Our target is a TerD domain-containing protein from Marmoricola endophyticus.

Here is its sequence: MEATVLLANSAQGDSSGTVHALGLGWTQTTTPLGQCAVVVFLELEPHEQLTSRDLHLELVDEDGTQVLFGTDPTTDQPAPLTIAGKIEAAAQAGHTPCTSTTNALAFNIAAGMALKDNTRYEWRLEIDQTLIARRSFAVANS

And here is the starting minibinder: SLKLRIYPKYEGGGILIQLPNGTFNFYPIANPEAILRRPEARRVLEEFARQVEEAVRQGKSQEEINALYEQFLRDVKRALRQ

Predicted structure:
Amino acid sequence: MEATVLLANSAQGDSSGTVHALGLGWTQTTTPLGQCAVVVFLELEPHEQLTSRDLHLELVDEDGTQVLFGTDPTTDQPAPLTIAGKIEAAAQAGHTPCTSTTNALAFNIAAGMALKDNTRYEWRLEIDQTLIARRSFAVANS
Amino acid sequence: SLKLRIYPKYEGGGILIQLPNGTFNFYPIANPEAILRRPEARRVLEEFARQVEEAVRQGKSQEEINALYEQFLRDVKRALRQ
Repeated sequence: MEATVLLANSAQGDSSGTVHALGLGWTQTTTPLGQCAVVVFLELEPHEQLTSRDLHLELVDEDGTQVLFGTDPTTDQPAPLTIAGKIEAAAQAGHTPCTSTTNALAFNIAAGMALKDNTRYEWRLEIDQTLIARRSFAVANS
Repeated sequence: SLKLRIYPKYEGGGILIQLPNGTFNFYPIANPEAILRRPEARRVLEEFARQVEEAVRQGKSQEEINALYEQFLRDVKRALRQ
């Protein structure tokens, strides 16, 4: 299994199974972070199909500390944004089951994340508790 | 195609909108278990999910869909305070 993480200004899947993204591939931004998307491509080998796997995606700072972003609706306080779930790839109609597949995920991130100027951050993707991909970006001085 | 199932977690989670043929739109929500325990807030969450699915079917812009998400965050916060 291989994975790629890319950052976009926006991303949305369509009915054909592709992802439409605007401003894909940025590595520098400002604070507070504008609305954006984390685009994940998972490349699965044939033997990796139909298996349930744990996905974990988080944003960390230079020290590996989780960035607080989401707002806890009960306390109105910042909370860690941790995206977690189970994934399972399935064969699609007309798809050749003996070939590898590329599978896309779009994670839409609301605007307003407070980040530090002149600081590097990293999205970290784990599958079954193994770090499989990461994507750094820098926050420029405003 | 991928299936992403969201497990309620205290540190985070979200709403998964599964689109045809292996694409997902995920909208992060902090502390989703608190929402799921409250009938009023749960109703707001379920309505948001329906609105996003319909907006995607109608070909609404990403800005229009993000406005639904921002409105949902306000509405669920209000529902939890009552």

Every structure and binding outcome we discuss is computed, and none has been measured experimentally.

We begin with S1N+L2A, which seems inconsequential for predicted binding. At the tip of the binder's first strand, Ser1 makes a backbone hydrogen bond with target Ala90, and Leu2 rests against target Ala89, Asn103 and Leu105. Asn1 finds no lasting partner, and Ala2 only grazes the surface. The contacts don't explain why this costs so little. We keep the starting design.

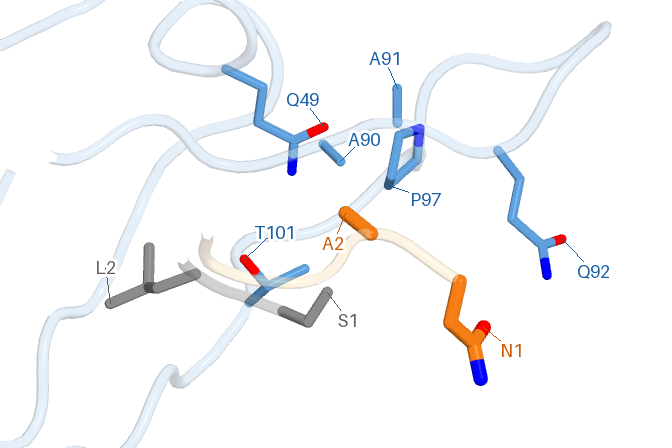
S1N+L2A near target Gln49, Ala90, Gln92 and Thr101, with old side chains gray, new ones orange and target residues blue. Each close-up shows one of several predicted models, with close polar atoms joined by dashes; the description keeps to bonds found in a majority of the models.

Our model suggests that L19F does not affect recognition of the target. Leu19, on the binder's second strand, lies against target Gly13, while the larger phenylalanine makes no consistent contact. That touch appears dispensable, and we stay where we are.

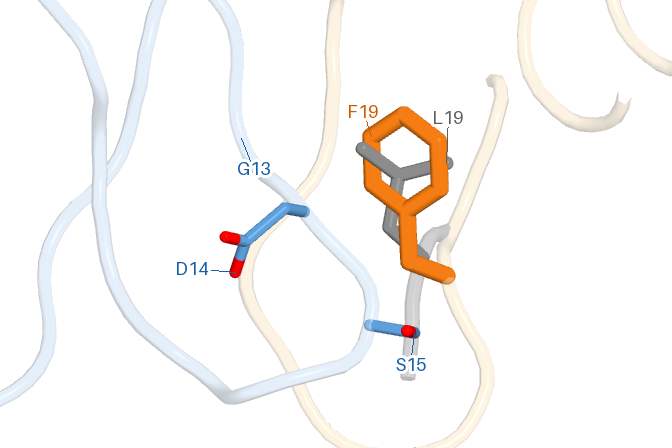
L19F beside target Gly13, Asp14 and Ser15.

For F26S+K60H, the predicted outcome is a loss of affinity. Phe26, on the binder's third strand, lays its ring against target Ile83 and Phe107, whereas the binder's loop residue Lys60 only brushes target Gln12. The variant cannot be placed reliably on the target. Losing the hydrophobic ring is the likelier cause, though this trial doesn't separate the substitutions. We drop both.

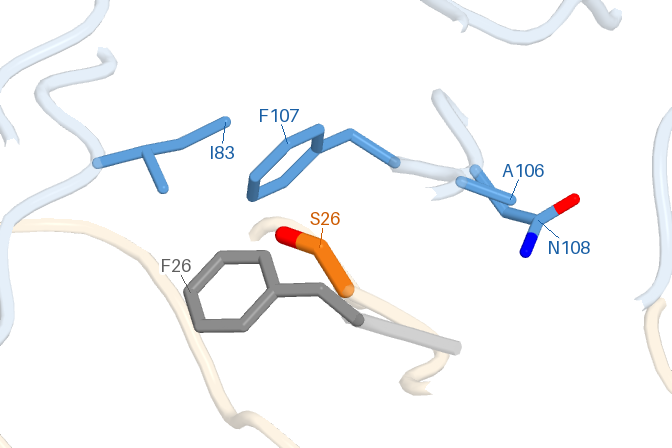
F26S laid onto the earlier pose, with target Ile83, Ala106, Phe107 and Asn108.

After N21D, the binder is predicted to hold the target more tightly than the best design so far does. The binder's loop residue Asn21 skims target Ser15 through Gly17. Aspartate settles against target Gln12 and Gly13 and hydrogen bonds to the Gly13 backbone, a job that suits a carboxylate. Nearby, binder Phe24 gains a hydrogen bond to target Asn108, though it leaves target Leu105. A better anchored loop may explain the gain, and we carry N21D forward.

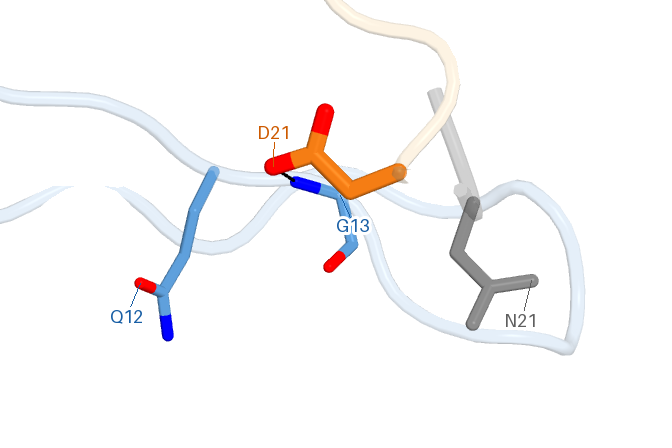
N21D with target Gln12 and Gly13.

E11Q+L19Q is expected to give a better binder than the best design so far. In a binder loop, Glu11 has no regular partner, while Gln11 lightly meets target Ala84 and Gly85. Binder position 19 gives up a faint contact with target Asn108. Other contacts rearrange, with binder Tyr27 and Pro28 gaining target Ala110 and Leu81, respectively. We can't credit either substitution alone, and we keep both.

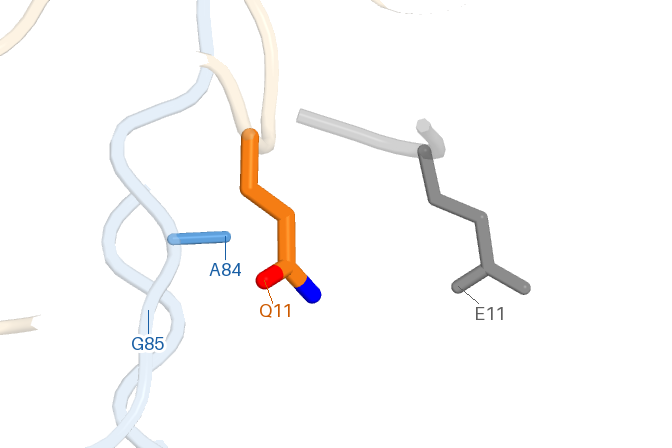
E11Q near target Ala84 and Gly85.

With K3P, the modelled hold on the target loosens sharply. Binder Lys3 only brushes target Glu88 through Ala90, and proline loses even that. Farther off, binder residues 26 to 28 lose contacts too. Proline lacks a backbone amide hydrogen and fits poorly within a strand, so it probably disturbs the first strand's geometry. We discard it.

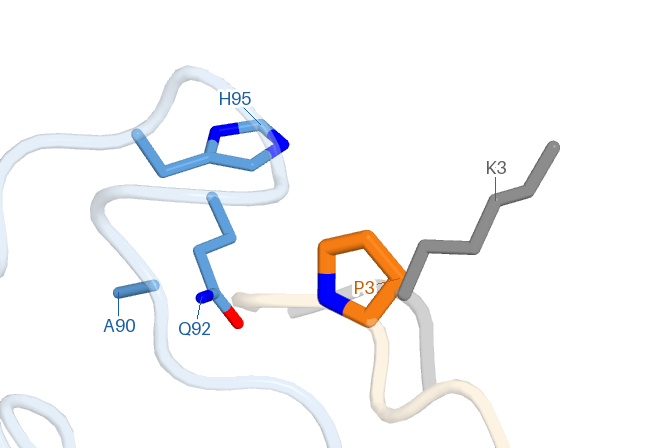
K3P with target Ala90, Gln92 and His95.

It seems that L2M+F24V, placed in the best design so far, is strongly unfavorable to predicted binding. Beforehand, binder Leu2 touches target Leu44 and Asn103, while binder Phe24 leans on target Phe107 and pairs its backbone with target Ala106 and Asn108. Afterward, no convincing bound arrangement emerges. Valine may be too small to replace the ring, but methionine could share the blame. Neither stays.

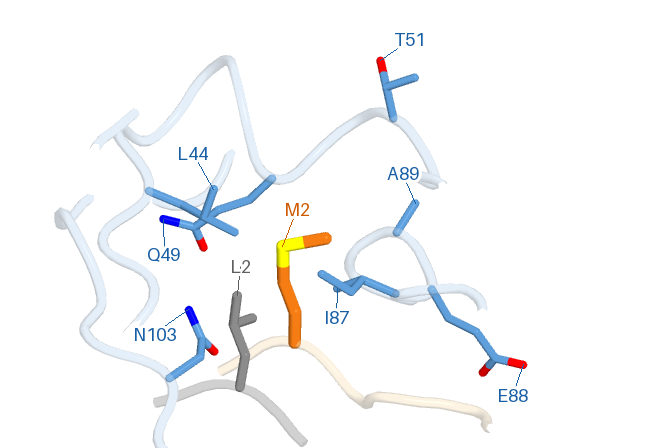
L2M among target Leu44, Gln49, Ala89 and Asn103.

Our model suggests that K3R enhances recognition of the target. Where lysine made glancing contacts, binder Arg3 forms a backbone hydrogen bond with target Glu88 and rests against target Ala90. The charge is unchanged, so better strand pairing is a plausible reason, and one that also fits the proline result. We keep Arg3.

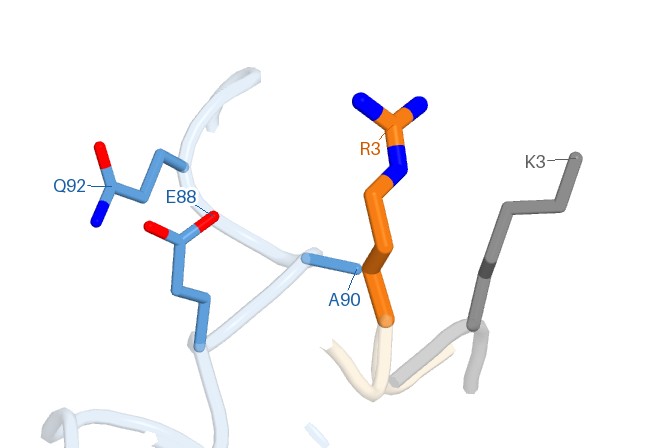
K3R alongside target Glu88, Ala90 and Gln92.

For A49I, the prediction is a large loss of affinity. Position 49 sits in the binder's second helix, and neither residue there engages the target. Yet binder Phe24 loses a hydrogen bond to target Asn108, and binder Ala34 leaves target Pro73. The extra bulk might act through the binder's fold, but direct contacts offer no explanation. This variant is set aside.

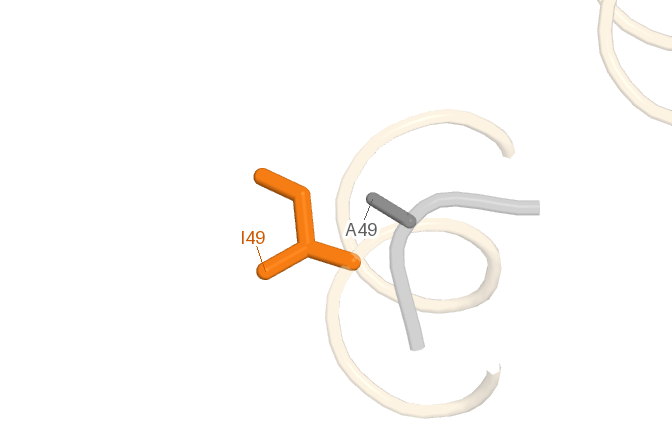
A49I, with no target residue close enough to draw.

After A49I+E70Q, the binder is expected to hold on more tightly than the best design so far. Binder Ile49 still sits away from the target. On the binder's third helix, Glu70 had no stable partner, but Gln70 hydrogen bonds to the backbone of target Ala111. An amide can donate a hydrogen bond where a carboxylate cannot. Comparison with the previous trial points to E70Q, at least alongside Ile49, though one bond hardly explains the whole reversal. Both substitutions go forward.

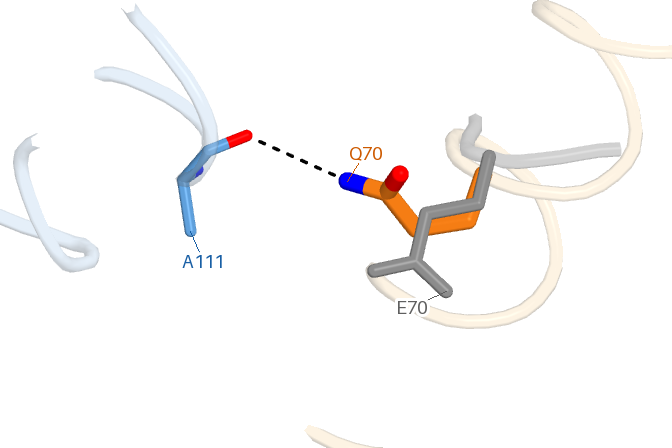
E70Q with target Ala111.

Y7L is predicted to be on par with the best design so far. Tyr7, on the binder's first strand, only grazes target Lys86, and leucine makes no persistent contact. Small gains and losses elsewhere may cancel. The ring seems to add little here, but we retain tyrosine.

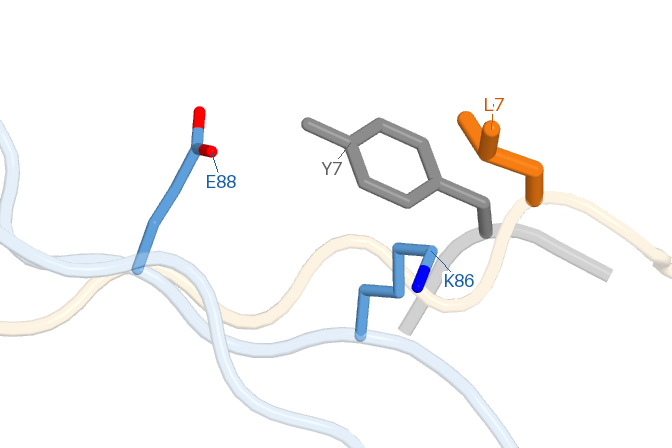
Y7L near target Lys86 and Glu88.

With F24Y, the computed hold on the target tightens. Binder Tyr24 preserves the backbone bonds to target Ala106 and Asn108 and the contact with target Phe107, and it also reaches target Leu105. Notice that the binder's first strand slides too: Arg3 trades its backbone partner, target Glu88, for Ala90, while Arg5 trades target Lys86 for Glu88. The new hydroxyl has no evident hydrogen bond to the target, so broader packing or the new pairing may be responsible. We adopt Tyr24.

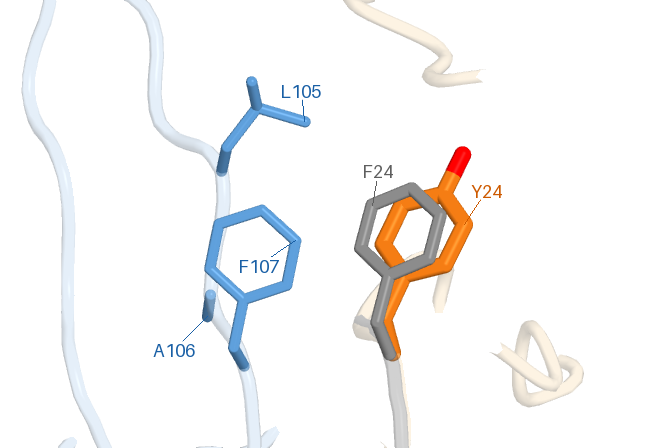
F24Y against target Leu105, Ala106 and Phe107.

F26Q, in the best design so far, appears highly unfavorable to predicted binding. Binder Phe26 sits against target Ile83 and Ile109, with backbone bonds to target Asn108 and Ala110. With glutamine, the model finds no trustworthy placement. This time the substitution stands alone, so we can infer that a polar side chain is a poor match for these isoleucines. Phenylalanine stays.

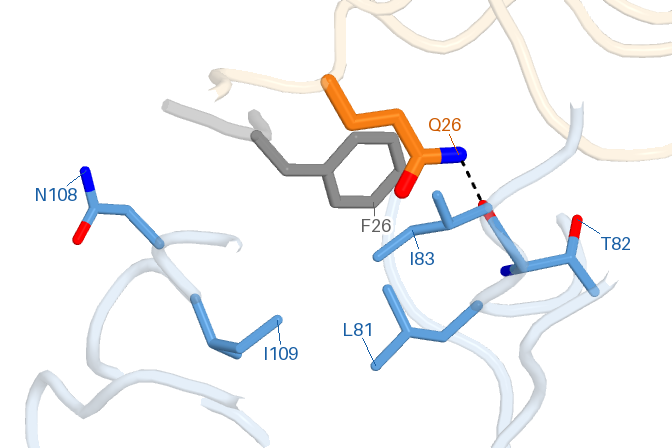
F26Q with target Leu81, Ile83, Asn108 and Ile109.

Our model suggests that Q11D hinders recognition of the target. Binder Gln11 by now lies against target Ala84 and hydrogen bonds to its backbone, while aspartate scarcely reaches it. Binder Tyr24 and Gln70 also lose hydrogen bonds. This spot may prefer a neutral donor to an acid, consistent with the earlier glutamate finding no partner. We keep glutamine.

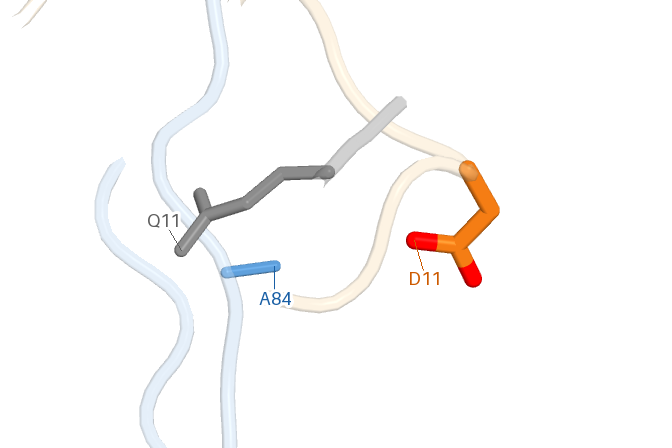
Q11D beside target Ala84.

For F26L+N66K, the predicted outcome is a steep drop in affinity. Binder Leu26 keeps target Ile83 and picks up Leu81, but loses target Ile109 and the backbone bond with Ala110. On the binder's third helix, Lys66 forfeits the hydrogen bond that asparagine made to the backbone of target Ala111. Either loss could matter, so we can't say whether leucine alone would be tolerated. We take neither.

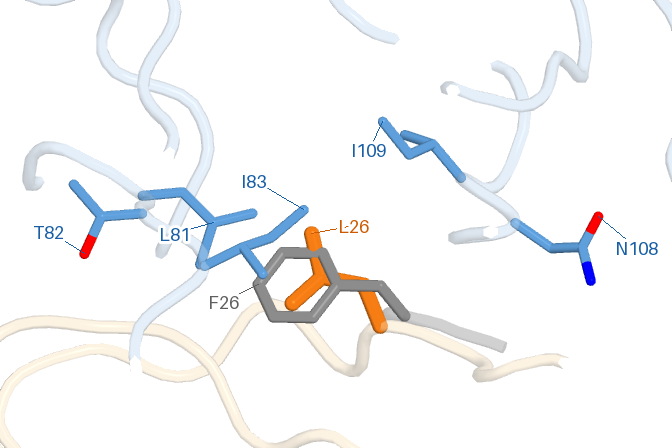
F26L among target Leu81, Ile83, Asn108 and Ile109.

After L4W, the binder is predicted to hold on about as tightly as the best design so far. Binder Leu4 nestles against target Leu42, Ala89, Asn103 and Leu105. Tryptophan exchanges target Leu42 for Leu44, Ile87 and Glu88, and hydrogen bonds to target Asn103. However, binder Leu2 and Ile6 give up some packing, which may offset the larger footprint. Leucine remains.

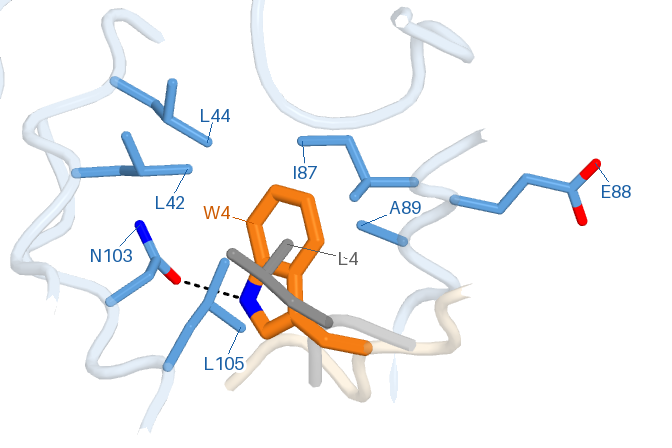
W4 in the L4W variant, surrounded by target Leu42, Leu44, Ile87, Asn103 and Leu105.

I6Y+P28S is expected to make a far poorer binder than the best design so far. Binder Ile6 fits against target Leu55, Gly85 and Phe107, while tyrosine merely skims target Lys86 and Glu88. Binder Pro28 meets target Phe69, Leu81 and Met113, while serine offers only a hydrogen bond to the Phe69 backbone. The whole binder shifts. Both hydrophobic patches lose their partner, which probably explains the result, though we can't divide the blame. We reject the pair.

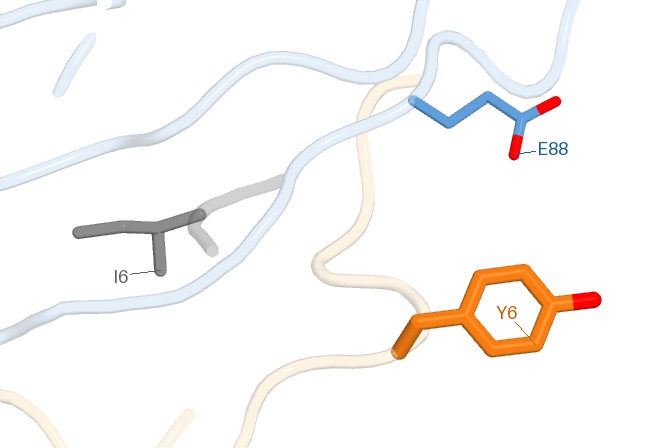
I6Y near target Glu88, with the old binder laid onto the new pose.

With Q11F+Y69F, the predicted hold loosens greatly. Binder Phe11 cannot make glutamine's side-chain hydrogen bond to target Ala84, and binder Phe69, on the third helix, loses tyrosine's contact with target Ala110. Binder Ala34 and Arg38 also let go of target Pro73. Either substitution may be responsible, and we keep neither.

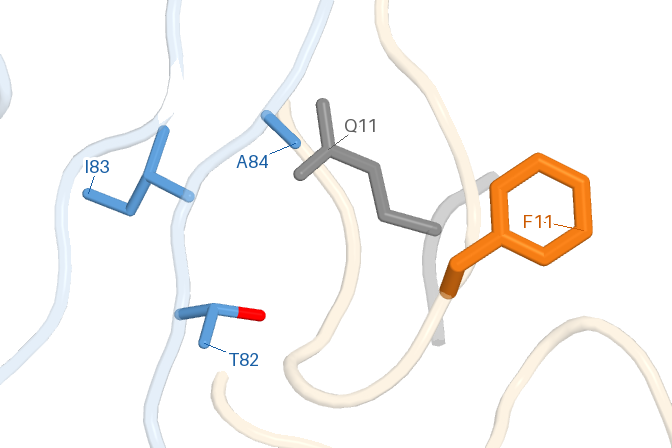
Q11F with target Thr82, Ile83 and Ala84.

So the best design overall is the one from the F24Y trial, carrying K3R+E11Q+L19Q+N21D+F24Y+A49I+E70Q. It is predicted to bind far better than the start, with a confidently modelled interface.

Here is its sequence: SLRLRIYPKYQGGGILIQQPDGTYNFYPIANPEAILRRPEARRVLEEFIRQVEEAVRQGKSQEEINALYQQFLRDVKRALRQ

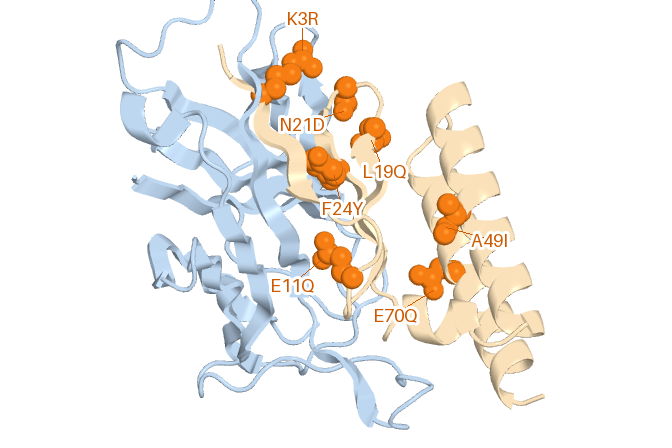
The final complex, with the target pale blue, the binder pale orange and side chains that differ from the start as orange spheres.

What, then, does this target want? The predictions favor two binder strands pairing with its backbone, the first along target Lys86 to Gln92 and the third along target Ala106 to Ala110. Hydrophobic side chains accompany that pairing. On the binder, the clearest cases are phenylalanine at 26 and an aromatic ring at 24, preferably tyrosine. Ile6 and Pro28 look important too, though they were only changed together. Position 4 accepts leucine or tryptophan, and position 3 does best with arginine.

Around that core, the predictions favor polar binder side chains that reach the target's backbone: Asp21 to target Gly13, Gln11 to target Ala84, and Gln70, probably along with Asn66, to target Ala111.

They argue against proline at binder position 3, a polar residue at 26, an acid at 11, and isoleucine at 49 without Gln70. Extra bulk brings no assured gain, so the modelled advantage lies in preserving the paired strands and their hydrophobic fit while adding hydrogen bonds at the edges.